# Editing a nanobody against a DUF2237 domain-containing protein

Target sequence: MSPKNVLGTELKSCSCSPMTGWYRDGSCRTDISDQGMHTVCAVITEQFLSYSKAQGNDLSTPQIGFPGLKKGDHWCLCAPRWKEAFEDGMAPLIDLEATDESTLKLIDMDVLKKFSHNR

Starting nanobody, numbered sequentially along the chain: QVQLVESGGGLVQPGGSLRLSCVASGFTGSSYSSNWFRQAPGKEREFVAGVVRRNGRTYYADSVKGRFTVSRDDAKNTVYLQMNSLKPEDTGVYYCKRDIRGPLDALWGQGTQVTVSS

Backbone model:
Amino acid sequence: MSPKNVLGTELKSCSCSPMTGWYRDGSCRTDISDQGMHTVCAVITEQFLSYSKAQGNDLSTPQIGFPGLKKGDHWCLCAPRWKEAFEDGMAPLIDLEATDESTLKLIDMDVLKKFSHNR
Amino acid sequence: QVQLVESGGGLVQPGGSLRLSCVASGFTGSSYSSNWFRQAPGKEREFVAGVVRRNGRTYYADSVKGRFTVSRDDAKNTVYLQMNSLKPEDTGVYYCKRDIRGPLDALWGQGTQVTVSS
């Protein structure tokens, strides 16, 4: 069975440049081994990167297995981190077609729809 | 009715300082970040600096880090931008933005002009 997105359709690729996802296959698909729930396909901005670094989640510095992100990149963010950003008014826009359906366990659909980024 | 009003802009020489204020009225929301943006003529608005309401942590664009400081006075519902070591490239209209629970629900001020020129 193919993974589904939050819209109930087939989960689409988030990004292969940079290569994202828990399995580094471009998909925000998840399973029980993905304790961070890297399920939210987000569109990265400079203000979000600065905010996220200040919250202890530095997404801008390259490291082994992590390319470092820049403005305009798409990336599979941890759903709890996206939720924290939403509560702080700093959540980035998301690609709903590339966001895994398990995100709905943490974040309501009517919230996610407000952040929709057009592919 | 929520309004954001910036003040403190002006003309200053390179190396000088200015302190901008952003006063919010009519807002009672519980979760937000306050952000400063600026726009030079012919350029897009760019992020400058911000502060999270929840925990008071501040964050900065690389171009201003070490020179600018965000602070707040919650009793006055005011956020400040202290700008030190100003450069001509800091010239522009500075806007405060209050980011609430959605990109379409963000509030912008009218802007205050900052001009750094000898």

All structures and binding changes described here are computed predictions, not laboratory measurements.

## R101F and P103Y

The first mutant edits the nanobody's CDR3, where Arg101 rests against the target's Phe86, and Pro103 against its Leu93, Lys114 and Phe115. This mutant probably binds much less strongly, and the starting design remains the baseline. No reliable bound arrangement emerges. Two aromatic rings may be too bulky here, but their effects cannot be separated.

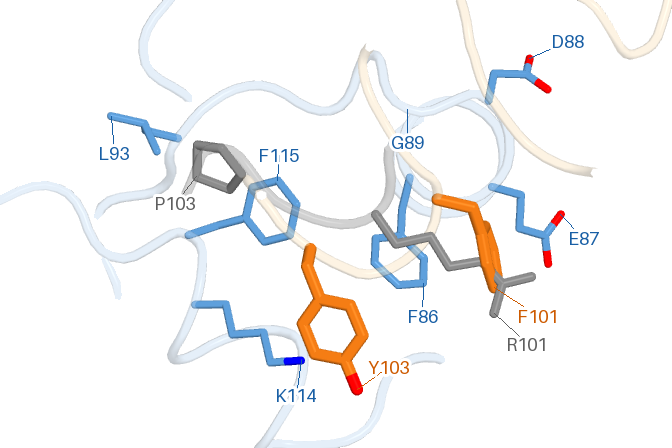
R101F and P103Y overlaid on the baseline near target Phe86 and Phe115, with old side chains gray, new ones orange and target residues blue. The close-ups each come from a single predicted structure, whose polar contacts are dashed; some don't hold up in repeat predictions, and the text doesn't count them.

## R54N, Y59W and D99G

In CDR2, Arg54 forms salt bridges with target Glu84 and Asp88 and a hydrogen bond with Gln55, while Tyr59 lies against target Ser50, Tyr51 and Met90. Asp99, in CDR3, only grazes the target. For this binder, the edits are predicted to hinder binding severely, leaving its placement uncertain. Losing arginine's charge is one plausible cause.

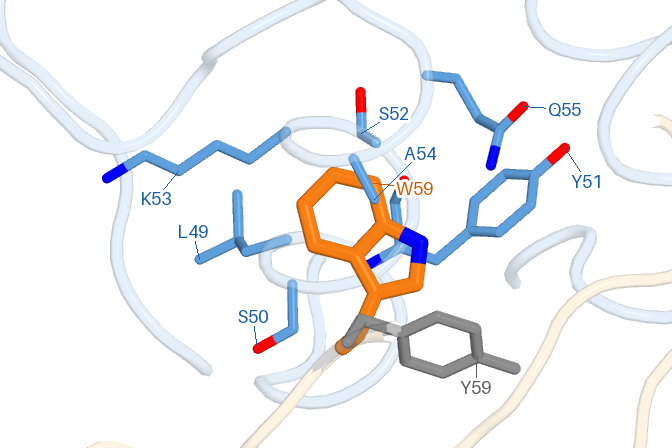
Y59W overlaid on the baseline beside target Ser50, Tyr51 and Ala54.

## S31Y and N35M

In CDR1, Ser31 brushes target Glu87 and Asn35 brushes target Met90. The model suggests that these edits leave affinity far lower than before, with no dependable pose. Such light contacts do not explain the loss, though both replacements need more room.

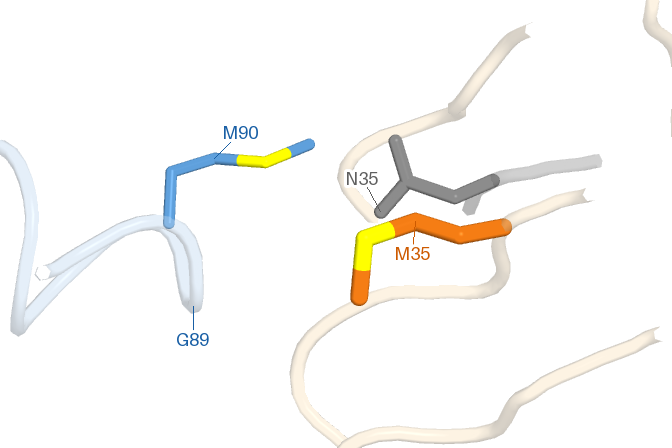
N35M beside target Gly89 and Met90.

## S31T, G102A and P103T

Ser31 and Gly102 make only glancing contact, with target Glu87 and Phe115 respectively, whereas Pro103 sits against target Leu93, Lys114 and Phe115. The modelled interaction loses much of its strength against the baseline, and the pose becomes uncertain. Glycine permits unusual backbone angles and proline restricts them, so replacing both may reshape CDR3.

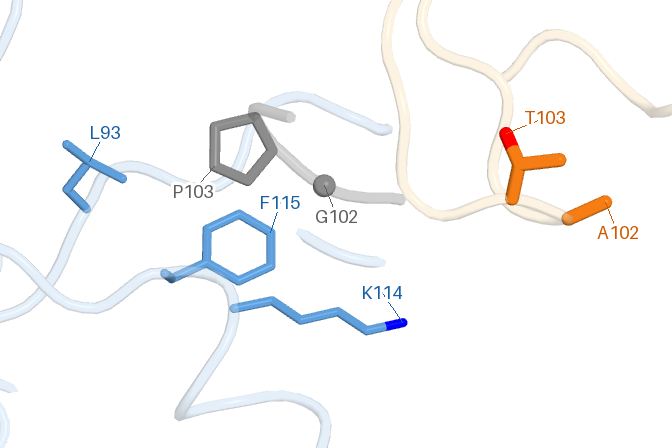
G102A and P103T overlaid on the baseline near target Leu93, Lys114 and Phe115.

## R54V

This mutant changes only Arg54, the partner of target Gln55, Glu84 and Asp88. Predicted binding gets much worse, with no convincing complex. Short, uncharged valine can form neither salt bridges nor side-chain hydrogen bonds, so this acidic patch appears to need arginine's charge and reach.

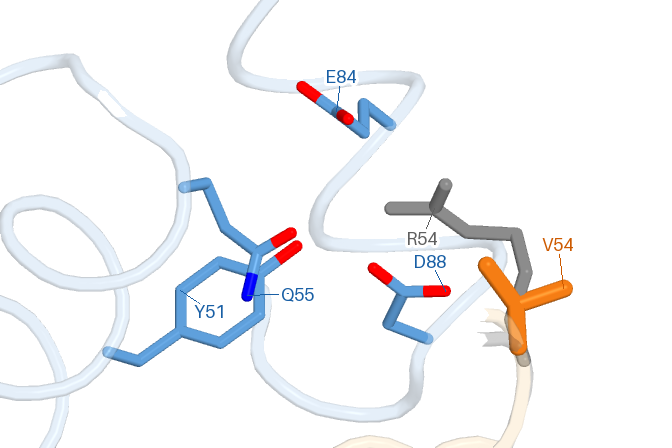
R54V overlaid on the baseline near target Gln55, Glu84 and Asp88.

## P103F

Phenylalanine replaces the proline that meets target Leu93, Lys114 and Phe115. The P103F mutant probably binds far less strongly, and it cannot be placed with confidence. Although those neighbors offer nonpolar surface, proline's compact shape or hold on the backbone seems to matter more than added hydrophobic area.

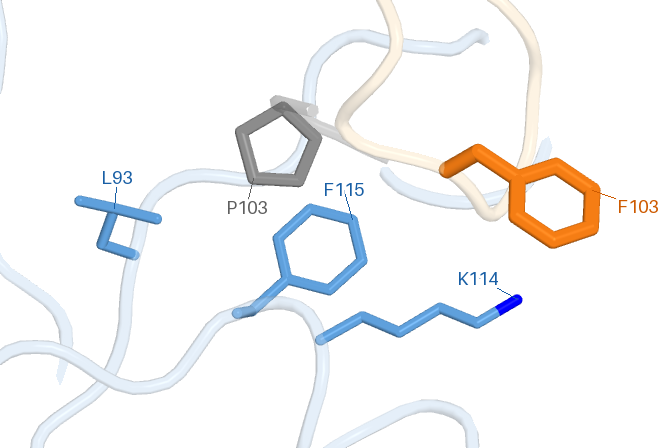
P103F overlaid on the baseline beside target Leu93, Lys114 and Phe115.

## D99Q

The nanobody's Asp99 lies at the edge of target Asp88, Gly89 and Met90. For this binder, D99Q is predicted to be roughly binding-neutral, and it is not kept. Gln99 settles against target Gly89, and the nanobody's Arg57 against target Ala54. Neither these contacts nor removing a negative charge near Asp88 brings a clear benefit.

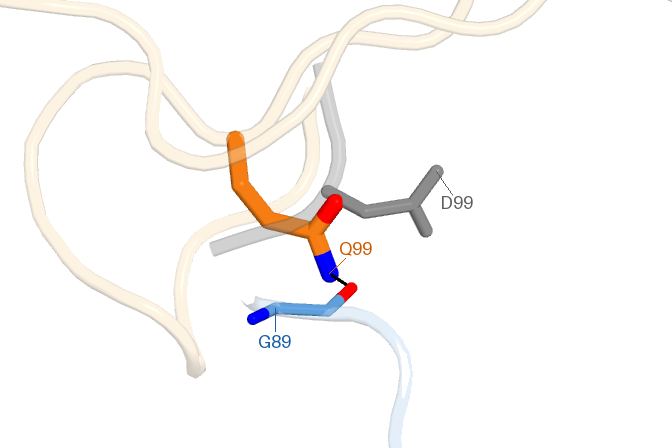
D99Q beside target Gly89.

## Y59F

This edit removes the hydroxyl from Tyr59, whose ring contacts target Ser50, Tyr51 and Met90. The model suggests that Y59F leaves affinity higher than before, and the mutant becomes the baseline. Phe59 keeps those partners, while the nanobody's Asn35 gains a hydrogen bond to target Gln47. The ring evidently supplies the useful contact, and dropping the hydroxyl may avoid the cost of burying a polar group.

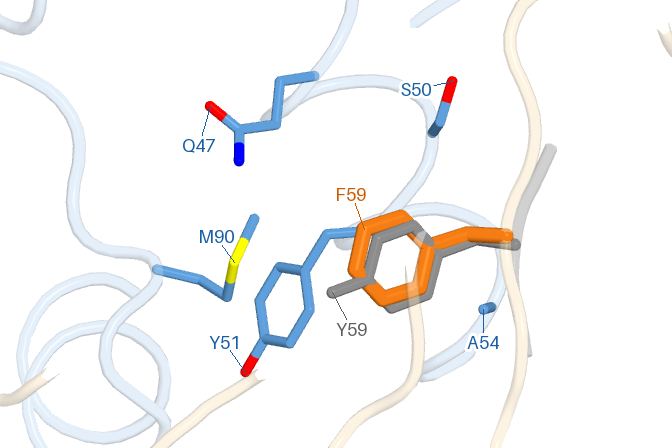
Y59F among target Ser50, Tyr51 and Met90.

## V52T, F59Y and D99L

Val52, in CDR2, contacts target Tyr51 and Asp88. Phe59 covers target Ser50, Tyr51 and Met90, and Asp99 skims target Gln47 and Gly89. The computed interaction loses strength against the baseline, so the edits are dropped.

The nanobody shifts: Thr52 only grazes Asp88, Tyr59 now meets Tyr51, Ala54 and Gln55, and Leu99 meets Asp88 and Gly89. Its Ser33 and Asn35 gain hydrogen bonds to Asp88 but lose their respective contacts with Met90 and Gln47. Extra hydroxyls at 52 and 59 may disturb the nonpolar packing, although no edit is isolated.

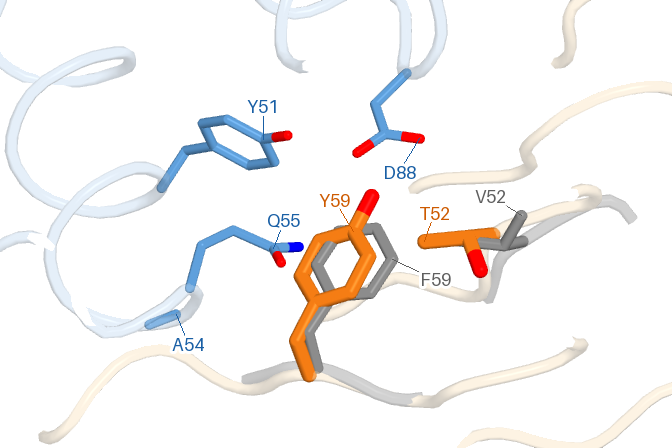
V52T and F59Y near target Tyr51, Ala54, Gln55 and Asp88, with the old binder overlaid on the new pose.

## P103T

Threonine now replaces Pro103 with no accompanying edit, opposite target Leu93, Lys114 and Phe115. Predicted binding gets worse, and proline stays. Thr103 makes no lasting contact, and the nanobody's Leu104 takes over against Leu93 and Phe115, apparently without fully compensating. Since even a small replacement falls short, proline's rigidity probably matters as well as its size.

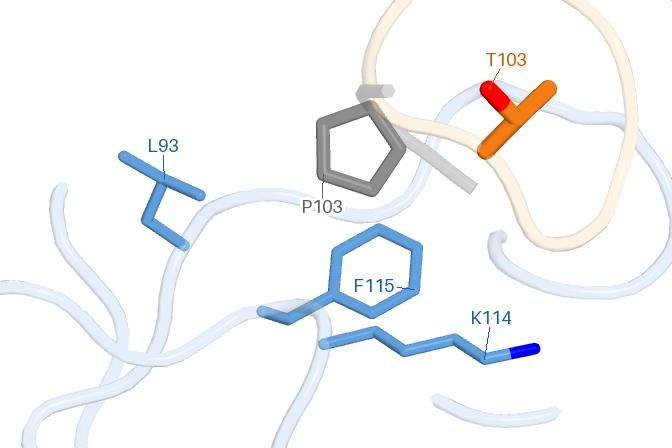
P103T near target Leu93, Lys114 and Phe115.

## I100N

Ile100, in CDR3, makes only faint contact with target Gly89. The I100N mutant probably binds much less strongly and is discarded. Asn100 has no stable target partner. The nanobody's Arg53 gains a hydrogen bond to the backbone of target Glu87, but its Arg54 and Asn55 lose theirs to Gln55, and its Phe37 leaves Gln47. These distant changes suggest that isoleucine supports the binder's own shape.

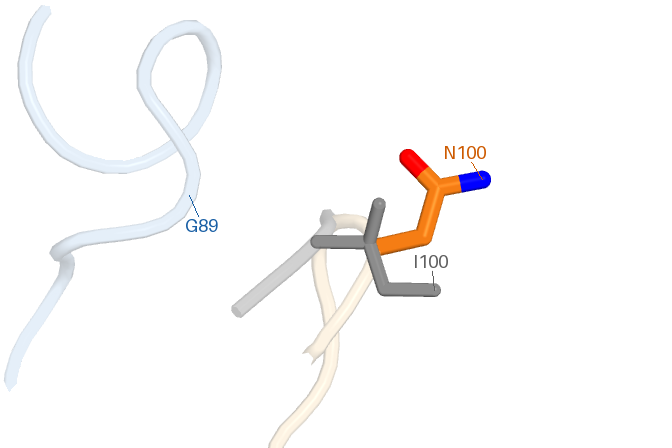
I100N near target Gly89.

## R54T, T58V and F59T

Arg54 engages target Gln55, Glu84 and Asp88, Thr58 brushes target Ala54, and Phe59 covers target Ser50, Tyr51 and Met90. For this binder, the edits are expected to hinder binding greatly, and no trustworthy pose results. Given R54V, losing arginine could suffice, so little can be concluded about the other positions.

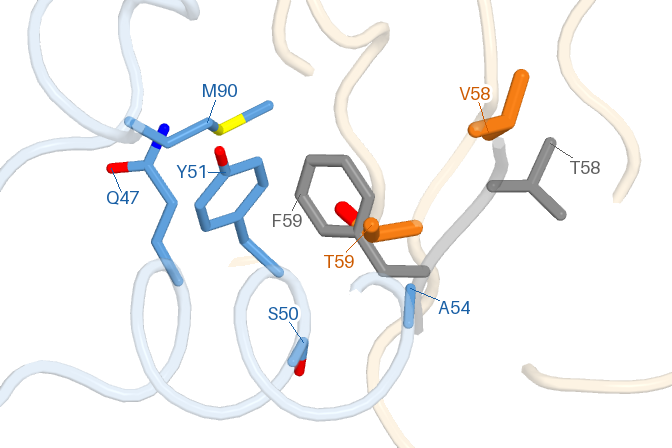
T58V and F59T near target Ser50, Tyr51, Ala54 and Met90.

## D99N and L104W

Asp99 lightly touches target Gln47 and Gly89, while Leu104, also in CDR3, has no consistent target contact. The model suggests that this pair leaves affinity higher than before, making it the new baseline.

Asn99 rests on Gly89, and Trp104 spreads across target Phe86, Lys114 and Phe115. The nanobody's Ser33 gains a hydrogen bond to the Gly89 backbone and its Val52 reaches Met90, while Arg101 leaves Phe86 and Glu87, and Pro103 leaves Lys114. Tryptophan's broad ring plausibly suits the aromatic patch, but either edit may contribute.

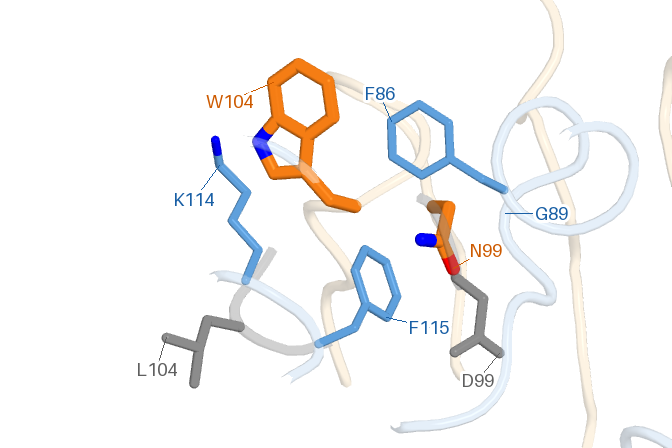
D99N and L104W near target Phe86, Gly89, Lys114 and Phe115, with the old binder overlaid on the new pose.

## S33D and N99D

Ser33, in CDR1, hydrogen-bonds to the backbone of target Gly89 and contacts Met90; Asn99 also lies against Gly89. The predicted interaction loses a great deal of strength against the baseline, with no settled pose. Both edits put negative charge near target Asp88, so repulsion is plausible. Earlier baselines tolerate Asp99, which casts more suspicion on S33D or the combination.

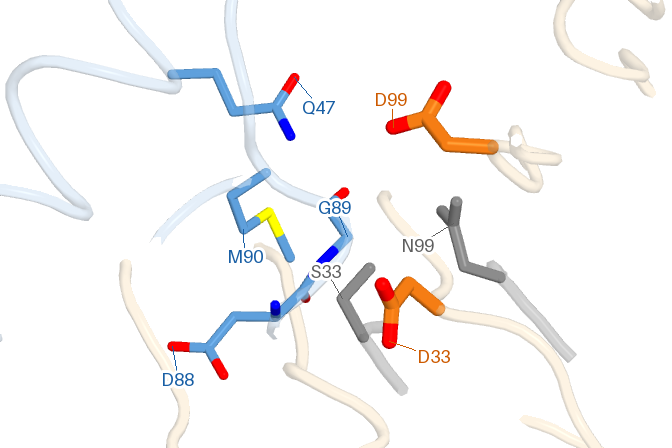
S33D and N99D near target Asp88, Gly89 and Met90.

## S31T, Y32S and R57K

Ser31 has no persistent contact in this baseline, and Tyr32 grazes target Glu87 and Asp88. Arg57, in CDR2, hydrogen-bonds to the backbone of target Ala54. Predicted binding gets better, and all three edits are carried forward.

Ser32 now sits against Asp88, Thr31 remains free, and Lys57 only brushes Ala54 and Gln55. The hydrogen bond from the nanobody's Ser33 moves from the Gly89 backbone to that of Asp88, while Asn35 loses its bond to Gln47 and Val52 leaves Met90. A smaller residue at 32 may let CDR1 fit more closely, though these mixed changes do not clearly explain the gain.

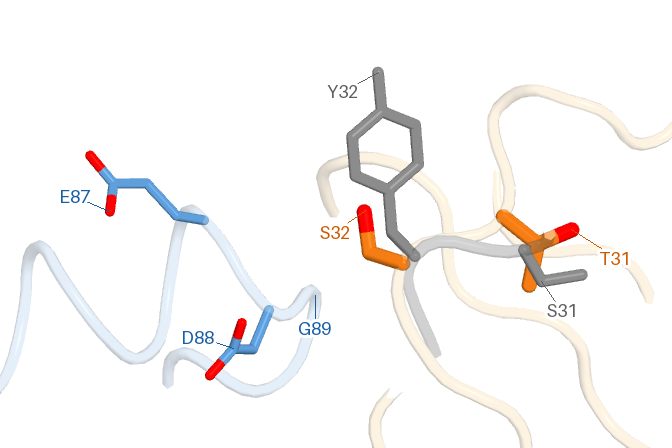
S31T and Y32S near target Glu87, Asp88 and Gly89.

## S32R, R54N and F59T

Ser32 contacts target Asp88, Arg54 engages target Gln55, Glu84 and Asp88, and Phe59 lies across target Ser50, Tyr51, Ala54 and Met90. This mutant probably binds far less strongly, and the baseline stands. No credible pose is found. An arginine at 32 apparently cannot offset losing both Arg54 and the ring at 59, and may itself fit poorly.

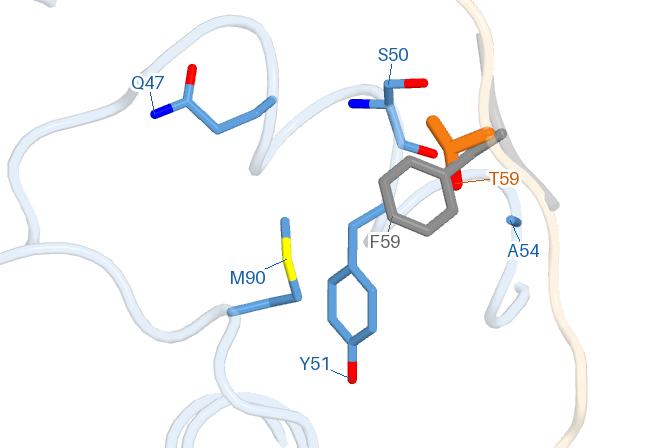
F59T overlaid on the baseline near target Ser50, Tyr51, Ala54 and Met90.

## What the target wants from a binder

The best design carries S31T, Y32S, R57K, Y59F, D99N and L104W. It has a confidently modelled interface and is predicted to bind far better than the starting nanobody.

Final sequence: QVQLVESGGGLVQPGGSLRLSCVASGFTGSTSSSNWFRQAPGKEREFVAGVVRRNGKTFYADSVKGRFTVSRDDAKNTVYLQMNSLKPEDTGVYYCKRNIRGPWDALWGQGTQVTVSS

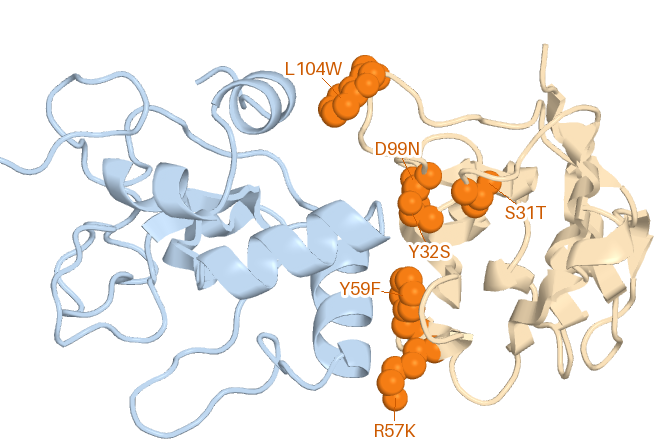
The final complex, with the target pale blue, the nanobody pale orange and the edited side chains as orange spheres.

In CDR2, the predictions favor a long, positive side chain at 54, where arginine pairs with target Glu84 and Asp88 and joins the binder's Asn55 in bonding to Gln55. They prefer phenylalanine to tyrosine at 59, with nonpolar Val52 also meeting target Tyr51. The framework adds Phe37 and Phe47 against target Gln47, and a salt bridge from Glu44 to target Lys71.

In CDR3, they favor hydrophobic isoleucine at 100 and rigid proline at 103. Tryptophan at 104, against target Lys114 and Phe115, is supported only together with neutral Asn99. Likewise, the small, uncharged serines at 32 and 33 appear to suit target Asp88, though neither is tested alone.

The predictions disfavor replacing Arg54 with short neutral residues, substituting Pro103, making position 100 polar, and crowding acidic side chains near target Asp88. Even a residue with little target contact, such as Ile100, may hold the rest of the interface in place.